# A minibinder for a Vecturithrix granuli protein

The target is the polymerase nucleotidyl transferase domain-containing protein from Vecturithrix granuli.

Target sequence: MPDTLTILRELKQLLQAHFPGDIQDVVLFGSQAAGSARKDSDYDVLIVLKRDYTWKRKKALRYVCYDIGLKYDIFLDIKIISFNELHYTIQGKNPVFIQALEHGVFA

Starting binder: NYEANKEAFLRAAREENEANGGLYSAQIERLEELFALYEESSPGRLPEEVYDELMNLIARFDFSSDFADAVIDSMEAQRERAAQ

Predicted structure:
């Protein structure tokens, strides 16, 4: 079984292949990033996109992530935000994004 | 299915809003308006622009739950049945 960072890098590569030019960051946060994870802990992942998304595109992004979860038999808890949402809208004010970007492990 | 999914989604959105000091109150009011329009419309009669506004706003309110996906999926299922 590959380590967590290897899984995270594979996820980023797969997302970049499906969504060329749109994937800015893939960030692991929470207990897996802090090294305090227990067996069966969720993998908290933030995906930062370069462009705004429609509901259809967000669903397509989540399906790519689910394929990785199935491959490695892990539970991915996926958060998706665009650059514009993160920096210029009220959606980016949620502390979860600040915490992930300050303390997370970047792929 | 739709009604239960919508209620769970809105409950989660309201809880998140309260936890954030009412930051999302205007968006929740708009969600409630759009859900009312969706429910008052004959199947397939809601303008695409309005349907997409509702769906995009639901998608933006998915802070850490599957509730947004569940309501989106149930709405799409209703739309597919109306188109056949």
């Amino acid at each position: 079984m590959p380590d967590t960072l290897t899984i995270l890098r594979e996820l980023k590569q797969l997302l970049q292949a499906h969504f060329p030019g749109d994937i800015q960051d893939v960030v692991l946060f929470g207990s897996q990033a802090a090294g305090s994870a227990r067996k069966d802990s969720d993998y908290d992942v933030l995906i930062v996109l370069k462009r705004d998304y429609t509901w259809k595109r967000k669903k397509a992004l989540r399906y790519v992530c689910y394929d990785i979860g199935l491959k490695y038999d892990i539970f991915l808890d996926i958060k998706i935000i665009s650059f514009n949402e993160l920096h210029y809208t009220i959606q980016g004010k949620n502390p979860v994004f600040i915490q992930a970007l300050e303390h997370g492990v970047f792929a | 299915n739709y009604e239960a999914n919508k209620e769970a989604f809105l409950r989660a959105a309201r809880e998140e809003n309260e936890a954030n000091g009412g930051l999302y109150s205007a968006q929740i009011e708009r969600l409630e308006e759009l859900f009312a329009l969706y429910e008052e419309s004959s199947p397939g009669r809601l303008p695409e622009e309005v349907y997409d506004e509702l769906m995009n706003l639901i998608a933006r309110f998915d802070f850490s739950s599957d509730f947004a996906d569940a309501v989106i999926d149930s709405m799409e299922a209703q739309r597919e049945r109306a188109a056949q």

All structures and binding outcomes here are computed predictions, not measurements.

## Round 1: I to V at position 72

Can the binder's I72, which rests against target W55, be shortened to V?

The mutation is predicted to be neutral, and the parent stays. V72 still reaches W55, so the lost methyl group seems dispensable.

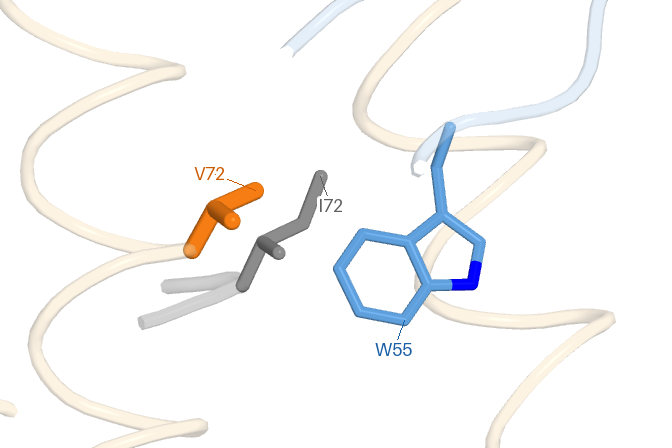
I to V at position 72 beside target W55, with the old side chain gray, the new one orange and target residues blue. These views use one predicted model apiece and draw its polar contacts as dashes; a bond that most other predictions lack is treated as absent in the text.

## Round 2: Q to V at position 27, M to V at 55, R to E at 60

What if these three change together, when Q27 contacts target I90 and Q91, M55 lies against target W55, and R60 forms a salt bridge with target E85?

The predicted loss is large, and the model cannot place the binder reliably. A negative charge facing E85 is a plausible cause, but any of the three could contribute.

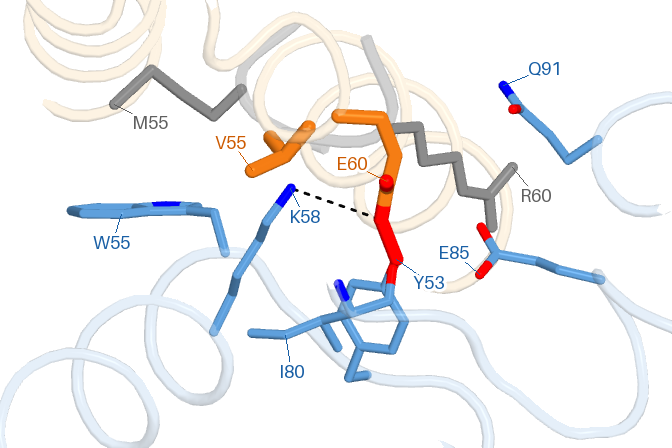
R to E at position 60 and M to V at 55, with target W55, K58 and E85.

## Round 3: S to G at position 42, R to E at 45, D to S at 62

The binder's S42 and R45 make no lasting target contact, while its D62 touches target K58 and pairs with target R62. What does replacing all three do?

Predicted binding is about unchanged, so the parent remains. S62 only grazes target K58, K79, I80 and F97, suggesting that the salt bridge is not essential.

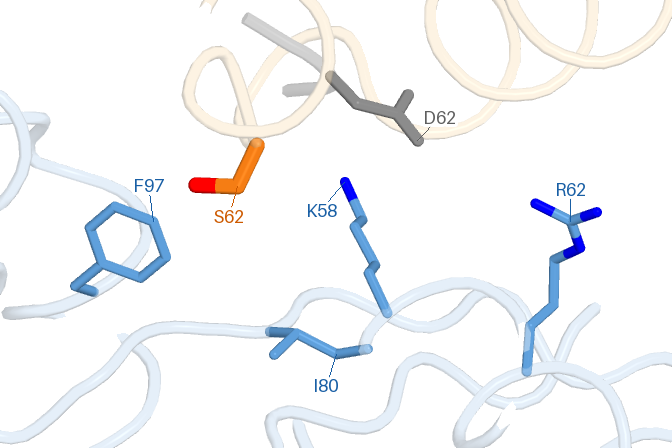
D to S at position 62, with target K58, R62, I80 and F97.

## Round 4: E to Q at position 16, E to I at 76

Does the binder need the charges on E16, hydrogen-bonded to target N94, and E76, which leans on target W55?

Apparently not: the predicted effect is neutral, and neither mutation is kept. Q16 only brushes N94, while I76 lies against target W55 and K59. Small losses and gains may cancel.

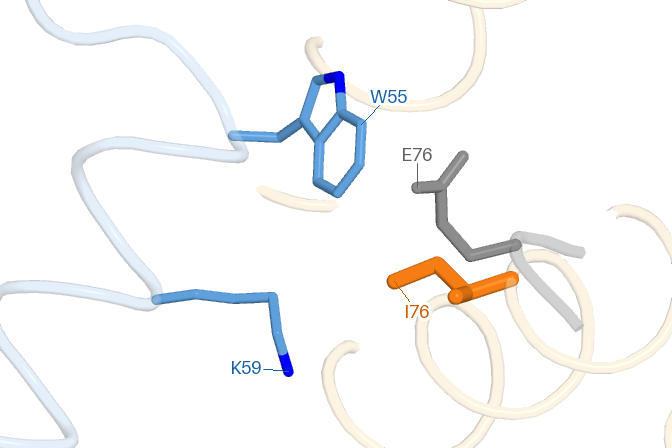
E to I at position 76, with target W55 and K59.

## Round 5: D to E at position 62

What comes of lengthening the binder's D62, next to target K58 and R62?

The model sees no real change, and the parent stands. E62 forms a salt bridge with K58, touches target K79 and I80, and hydrogen-bonds to the I80 backbone. These new contacts bring no evident advantage.

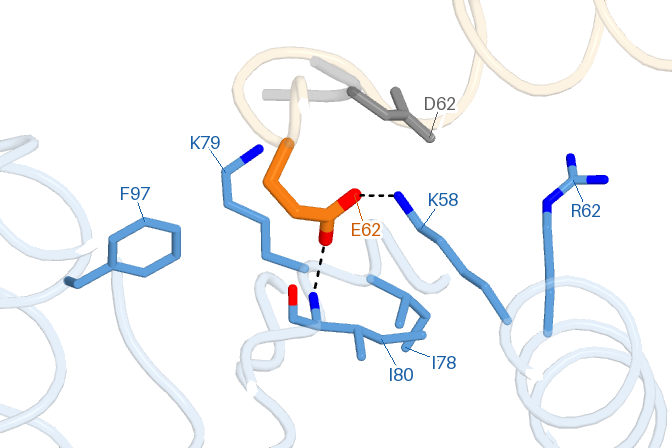
D to E at position 62, with target K58, R62, K79 and I80.

## Round 6: D to L at position 52, M to F at 55, S to K at 64

The binder's D52 hydrogen-bonds to target W55, M55 packs beside that ring, and S64 skims target D77 and K79. How do bulkier replacements fare?

The variant is less likely to bind, by the model. L52 and F55 both touch W55, but the hydrogen bond is gone and K64 finds no partner. The binder's Y24 and F63 also lose target I90 and N94, so the added bulk may shift its seating.

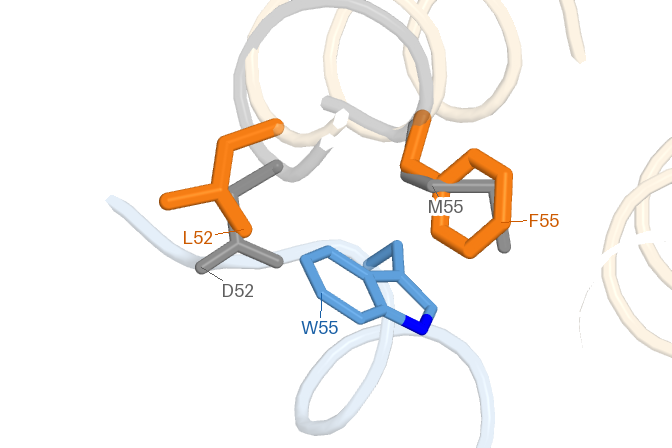
M to F at position 55 and D to L at 52, around target W55.

## Round 7: D to E at position 62, F to Y at 63

What if D62, the partner of target R62, is lengthened while F63, which rests on target N94, gains a hydroxyl?

The pair is predicted to be neutral and is not kept. E62 bridges to both target K58 and R62, while Y63 scarcely reaches N94. Extra charge pairing here seems to add little.

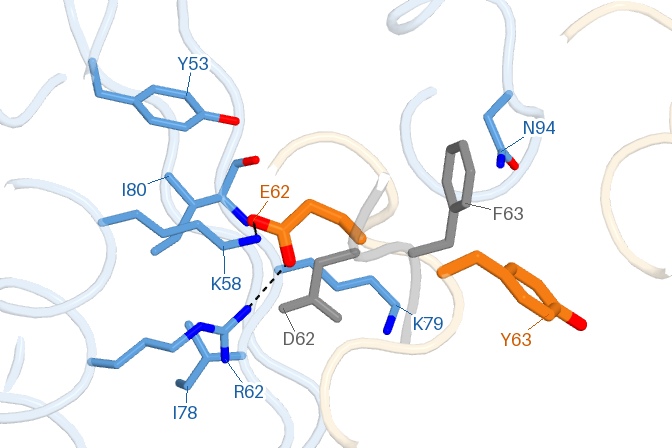
D to E at position 62 and F to Y at 63, with target K58, R62 and N94.

## Round 8: M to V at position 55, N to P at 56, F to Y at 61

The binder's M55 meets the target W55 ring, N56 hydrogen-bonds to that residue's backbone, and F61 grazes target Q91. Can all three be replaced?

The predicted effect is strongly negative, with no trustworthy binding arrangement. Proline cannot make N56's hydrogen bond and may distort helix 3, and valine has less reach than methionine, though the causes are not separated.

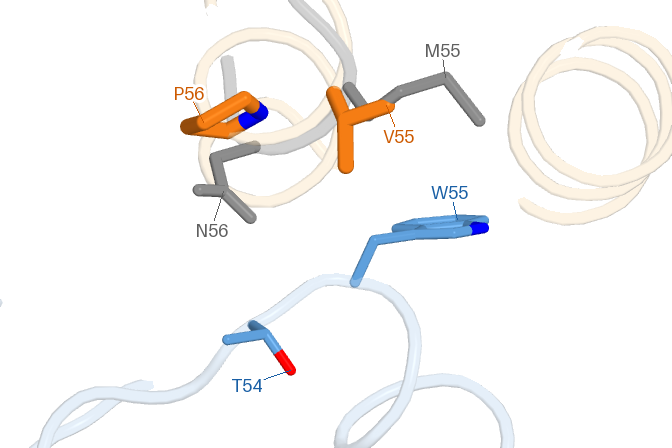
M to V at position 55 and N to P at 56, with target T54 and W55.

## Round 9: M to W at position 55, S to Q at 64

What happens when M55, against target W55, and S64, lightly touching target D77 and K79, both grow?

A large loss is predicted. The new tryptophan touches the target's, and Q64 reaches K79, but the binder's D52 loses its hydrogen bond, and Y24 and F63 leave target I90 and N94. As in round 6, an aromatic ring at 55 may be too bulky.

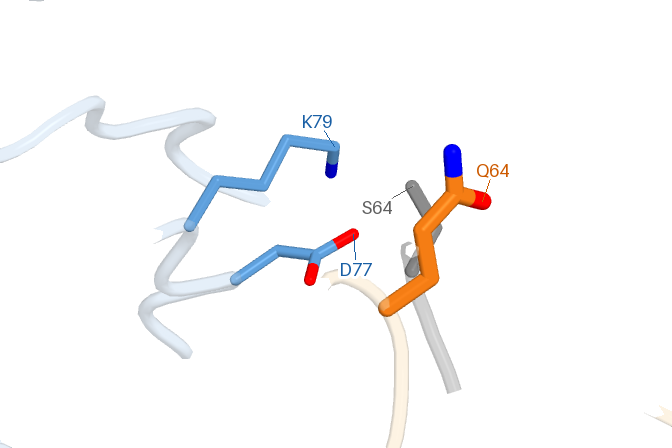
S to Q at position 64, with target D77 and K79.

## Round 10: E to D at position 16, S to D at 64

Does aspartate suit the sites of E16, bonded to target N94, and S64, at the edge of target D77 and K79?

Predicted binding holds level, leaving the parent in place. D16 keeps the hydrogen bond and D64 has no stable contact, so both positions appear tolerant.

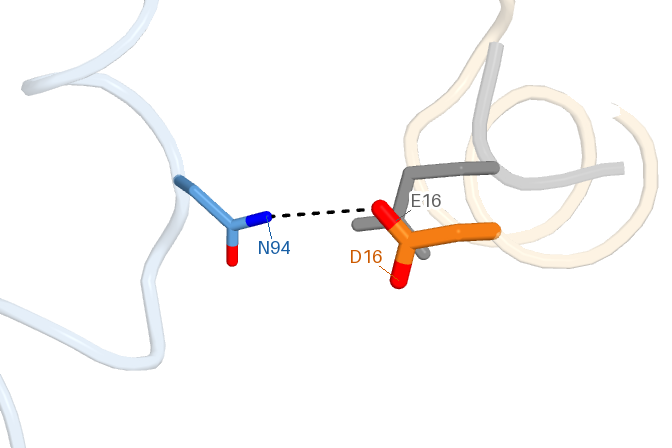
E to D at position 16, beside target N94.

## Round 11: Y to F at position 51, R to E at 81

The binder's Y51 only skims target W55, and R81 has no lasting contact. Does changing them matter?

The pair is predicted to be beneficial, and this variant becomes the parent. F51 and E81 touch the target no more than before, so their contacts do not explain the gain. Elsewhere, the binder's E76 gains a salt bridge to target K59, and S65 a hydrogen bond to target D77.

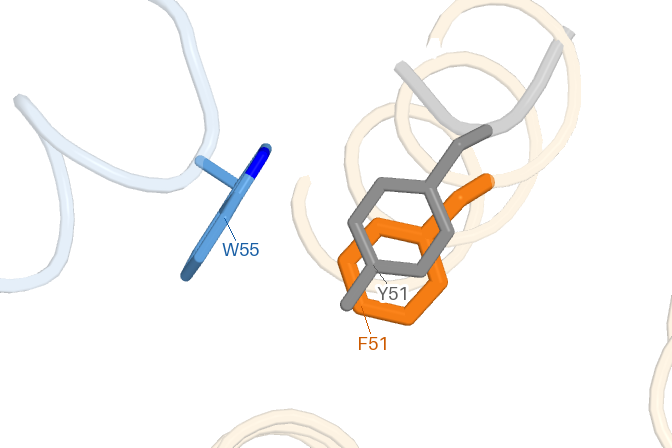
Y to F at position 51, near target W55.

## Round 12: R to N at position 60, D to E at 73

In this parent, R60 pairs with target E85 and contacts target Y53, including a backbone hydrogen bond, while D73 pairs with target K59. What follows from changing both?

The variant is much less likely to bind, by the model. N60 only brushes target Y53, E85 and Q91, and E73 has no steady partner. Losing both salt bridges probably contributes.

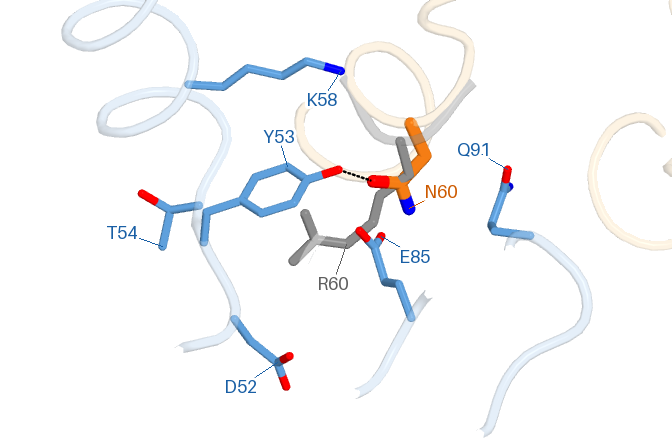
R to N at position 60, with target Y53, E85 and Q91.

## Round 13: D to S at position 62

How does serine alone fare in place of D62, which now pairs with target K58 and R62?

The predicted effect is positive, and S62 joins the parent. It hydrogen-bonds to the backbone of target I80, while the binder's Y24 gains contacts with target I90 and Q91. A small polar residue may fit better against the target's strand. The bond alone cannot explain this, since E62 makes it without benefit. Serine's neutral showing in round 3 comes with a different parent and two other mutations, so context seems to matter.

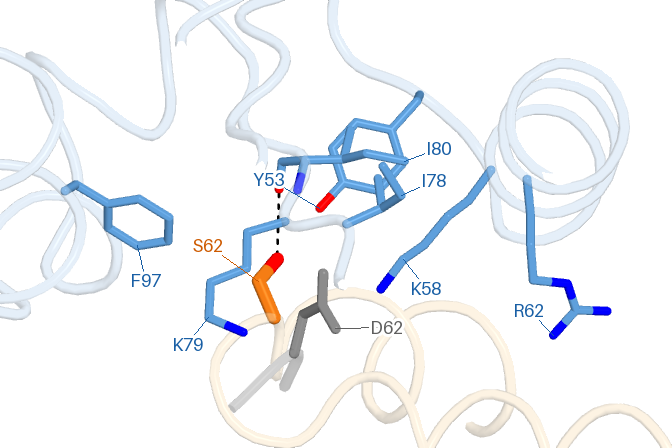
D to S at position 62, with target K58, R62, K79, I80 and F97.

## Round 14: M to D at position 55, I to L at 72, E to D at 76

The binder's M55, I72 and E76 all touch target W55, and E76 also pairs with target K59. What if all three are exchanged?

The combination is predicted to be severely deleterious, and no dependable complex emerges. Aspartate at 55 would put a charge where a nonpolar side chain meets the ring, a likely but unisolated cause.

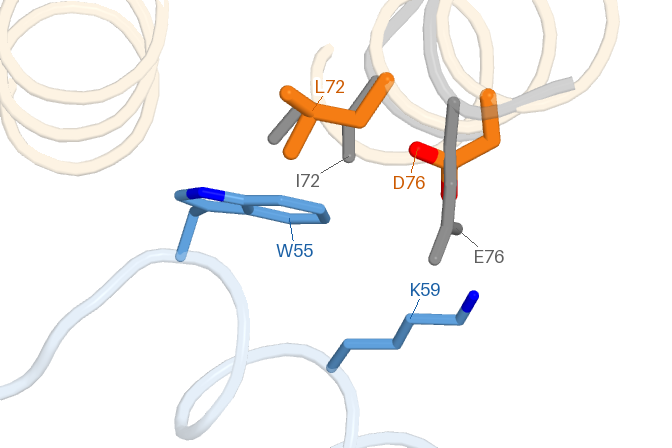
E to D at position 76 and I to L at 72, laid onto the parent's pose, with target W55 and K59.

## Round 15: N to S at position 17, N to L at 20, D to G at 66

The binder's N17 has no steady contact, N20 grazes target P95, and D66 sits near the like charge of target D77. What do these three mutations bring?

They bring a predicted gain, and all pass into the parent. L20 settles against target N94 and P95, the binder's Y24 now hydrogen-bonds to N94, and S17 and G66 make no lasting contact. Better nonpolar packing and relief of charge repulsion are both plausible, but neither is tested alone.

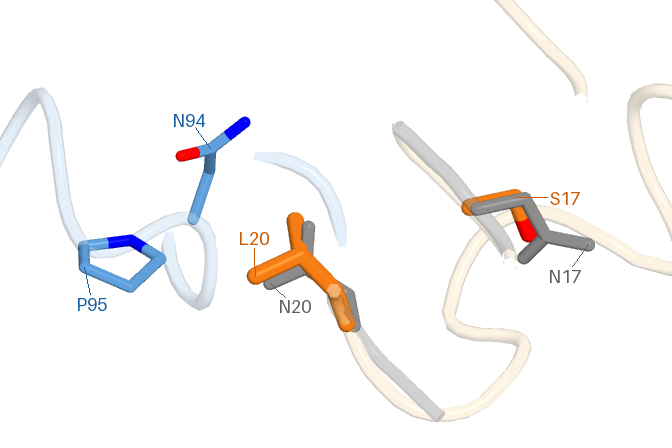
N to L at position 20 and N to S at 17, with target N94 and P95.

## Round 16: M to A at position 55

Is alanine enough where the binder's M55 meets target W55?

The model predicts a loss, so methionine stays. A55 still touches the ring, and the binder's F51 now joins it, but alanine presumably covers too little. Given the results with larger residues, methionine's length and flexibility may be what fits.

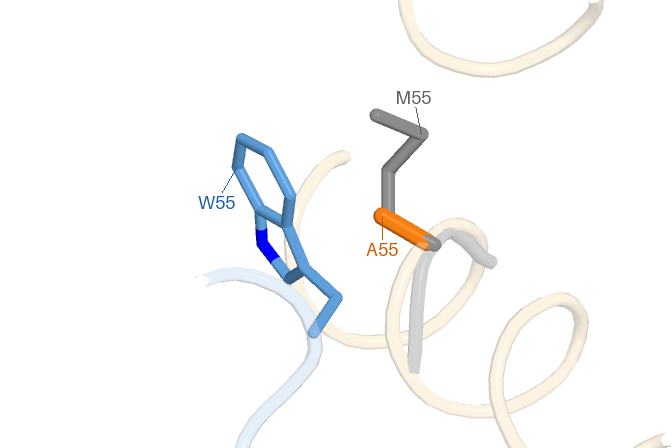
M to A at position 55, beside target W55.

## Round 17: R to I at position 60

Can isoleucine stand in for R60, which lies against target E85 and forms a salt bridge with it?

The predicted loss is large, and the binder has no reliable placement. This mutation isolates the arginine's importance, which probably lies in its long reach and positive charge.

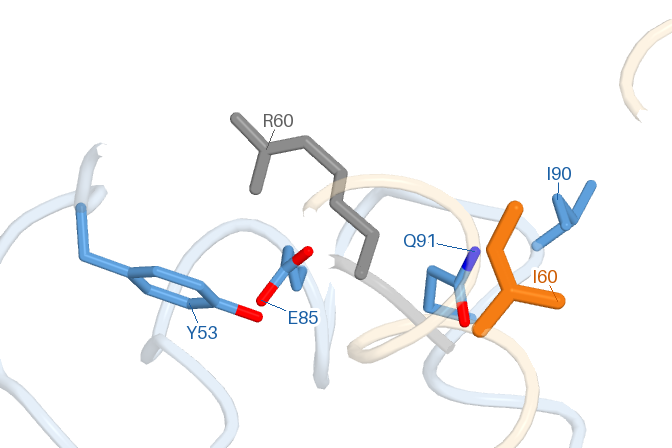
R to I at position 60, laid onto the parent's pose, with target Y53, E85, I90 and Q91.

## The resulting design

The best design comes from round 15. It carries N to S at position 17, N to L at 20, Y to F at 51, D to S at 62, D to G at 66 and R to E at 81. It is much more likely to bind than the starting design, by the model, and its interface is confidently predicted.

Final binder: NYEANKEAFLRAAREESEALGGLYSAQIERLEELFALYEESSPGRLPEEVFDELMNLIARFSFSSGFADAVIDSMEAQREEAAQ

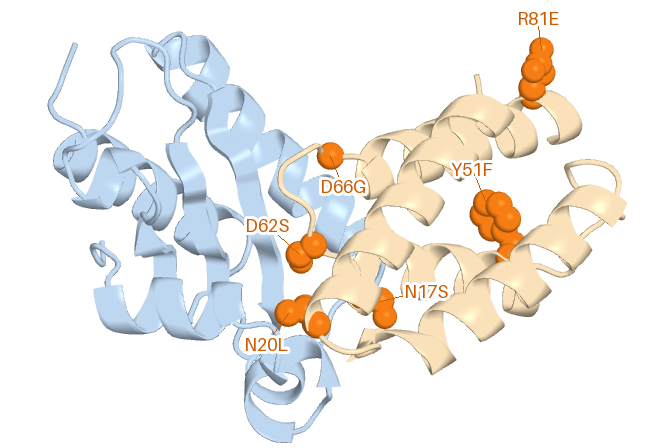
The whole final complex, with the target pale blue, the binder pale orange and side chains that differ from the start as orange spheres.

## What does this target want from a binder?

The predictions favor enclosing target W55 with the binder's M55, A59, I72 and E76, with D52 and N56 supplying hydrogen bonds. They also favor arginine at 60, facing target E85. Every variant that replaces M55 or R60 fares worse, and single mutations support both choices.

Along target I90 to P95, the modelled interface uses the nonpolar surfaces of L20, L23 and Y24, together with Q27 and hydrogen bonds from E16 and Y24 to N94. Small, polar S62 suits the strand at target K79 and I80, while acidic D69, D73 and E76 meet target R62 and K59. F51 and E81 are favored as a pair, for unclear reasons.

The predictions argue against shrinking position 55 or removing the charge at 60. More tentatively, because these mutations come in groups, they discourage an aromatic or acidic residue at 55, proline at 56 and an acid at 66 near target D77.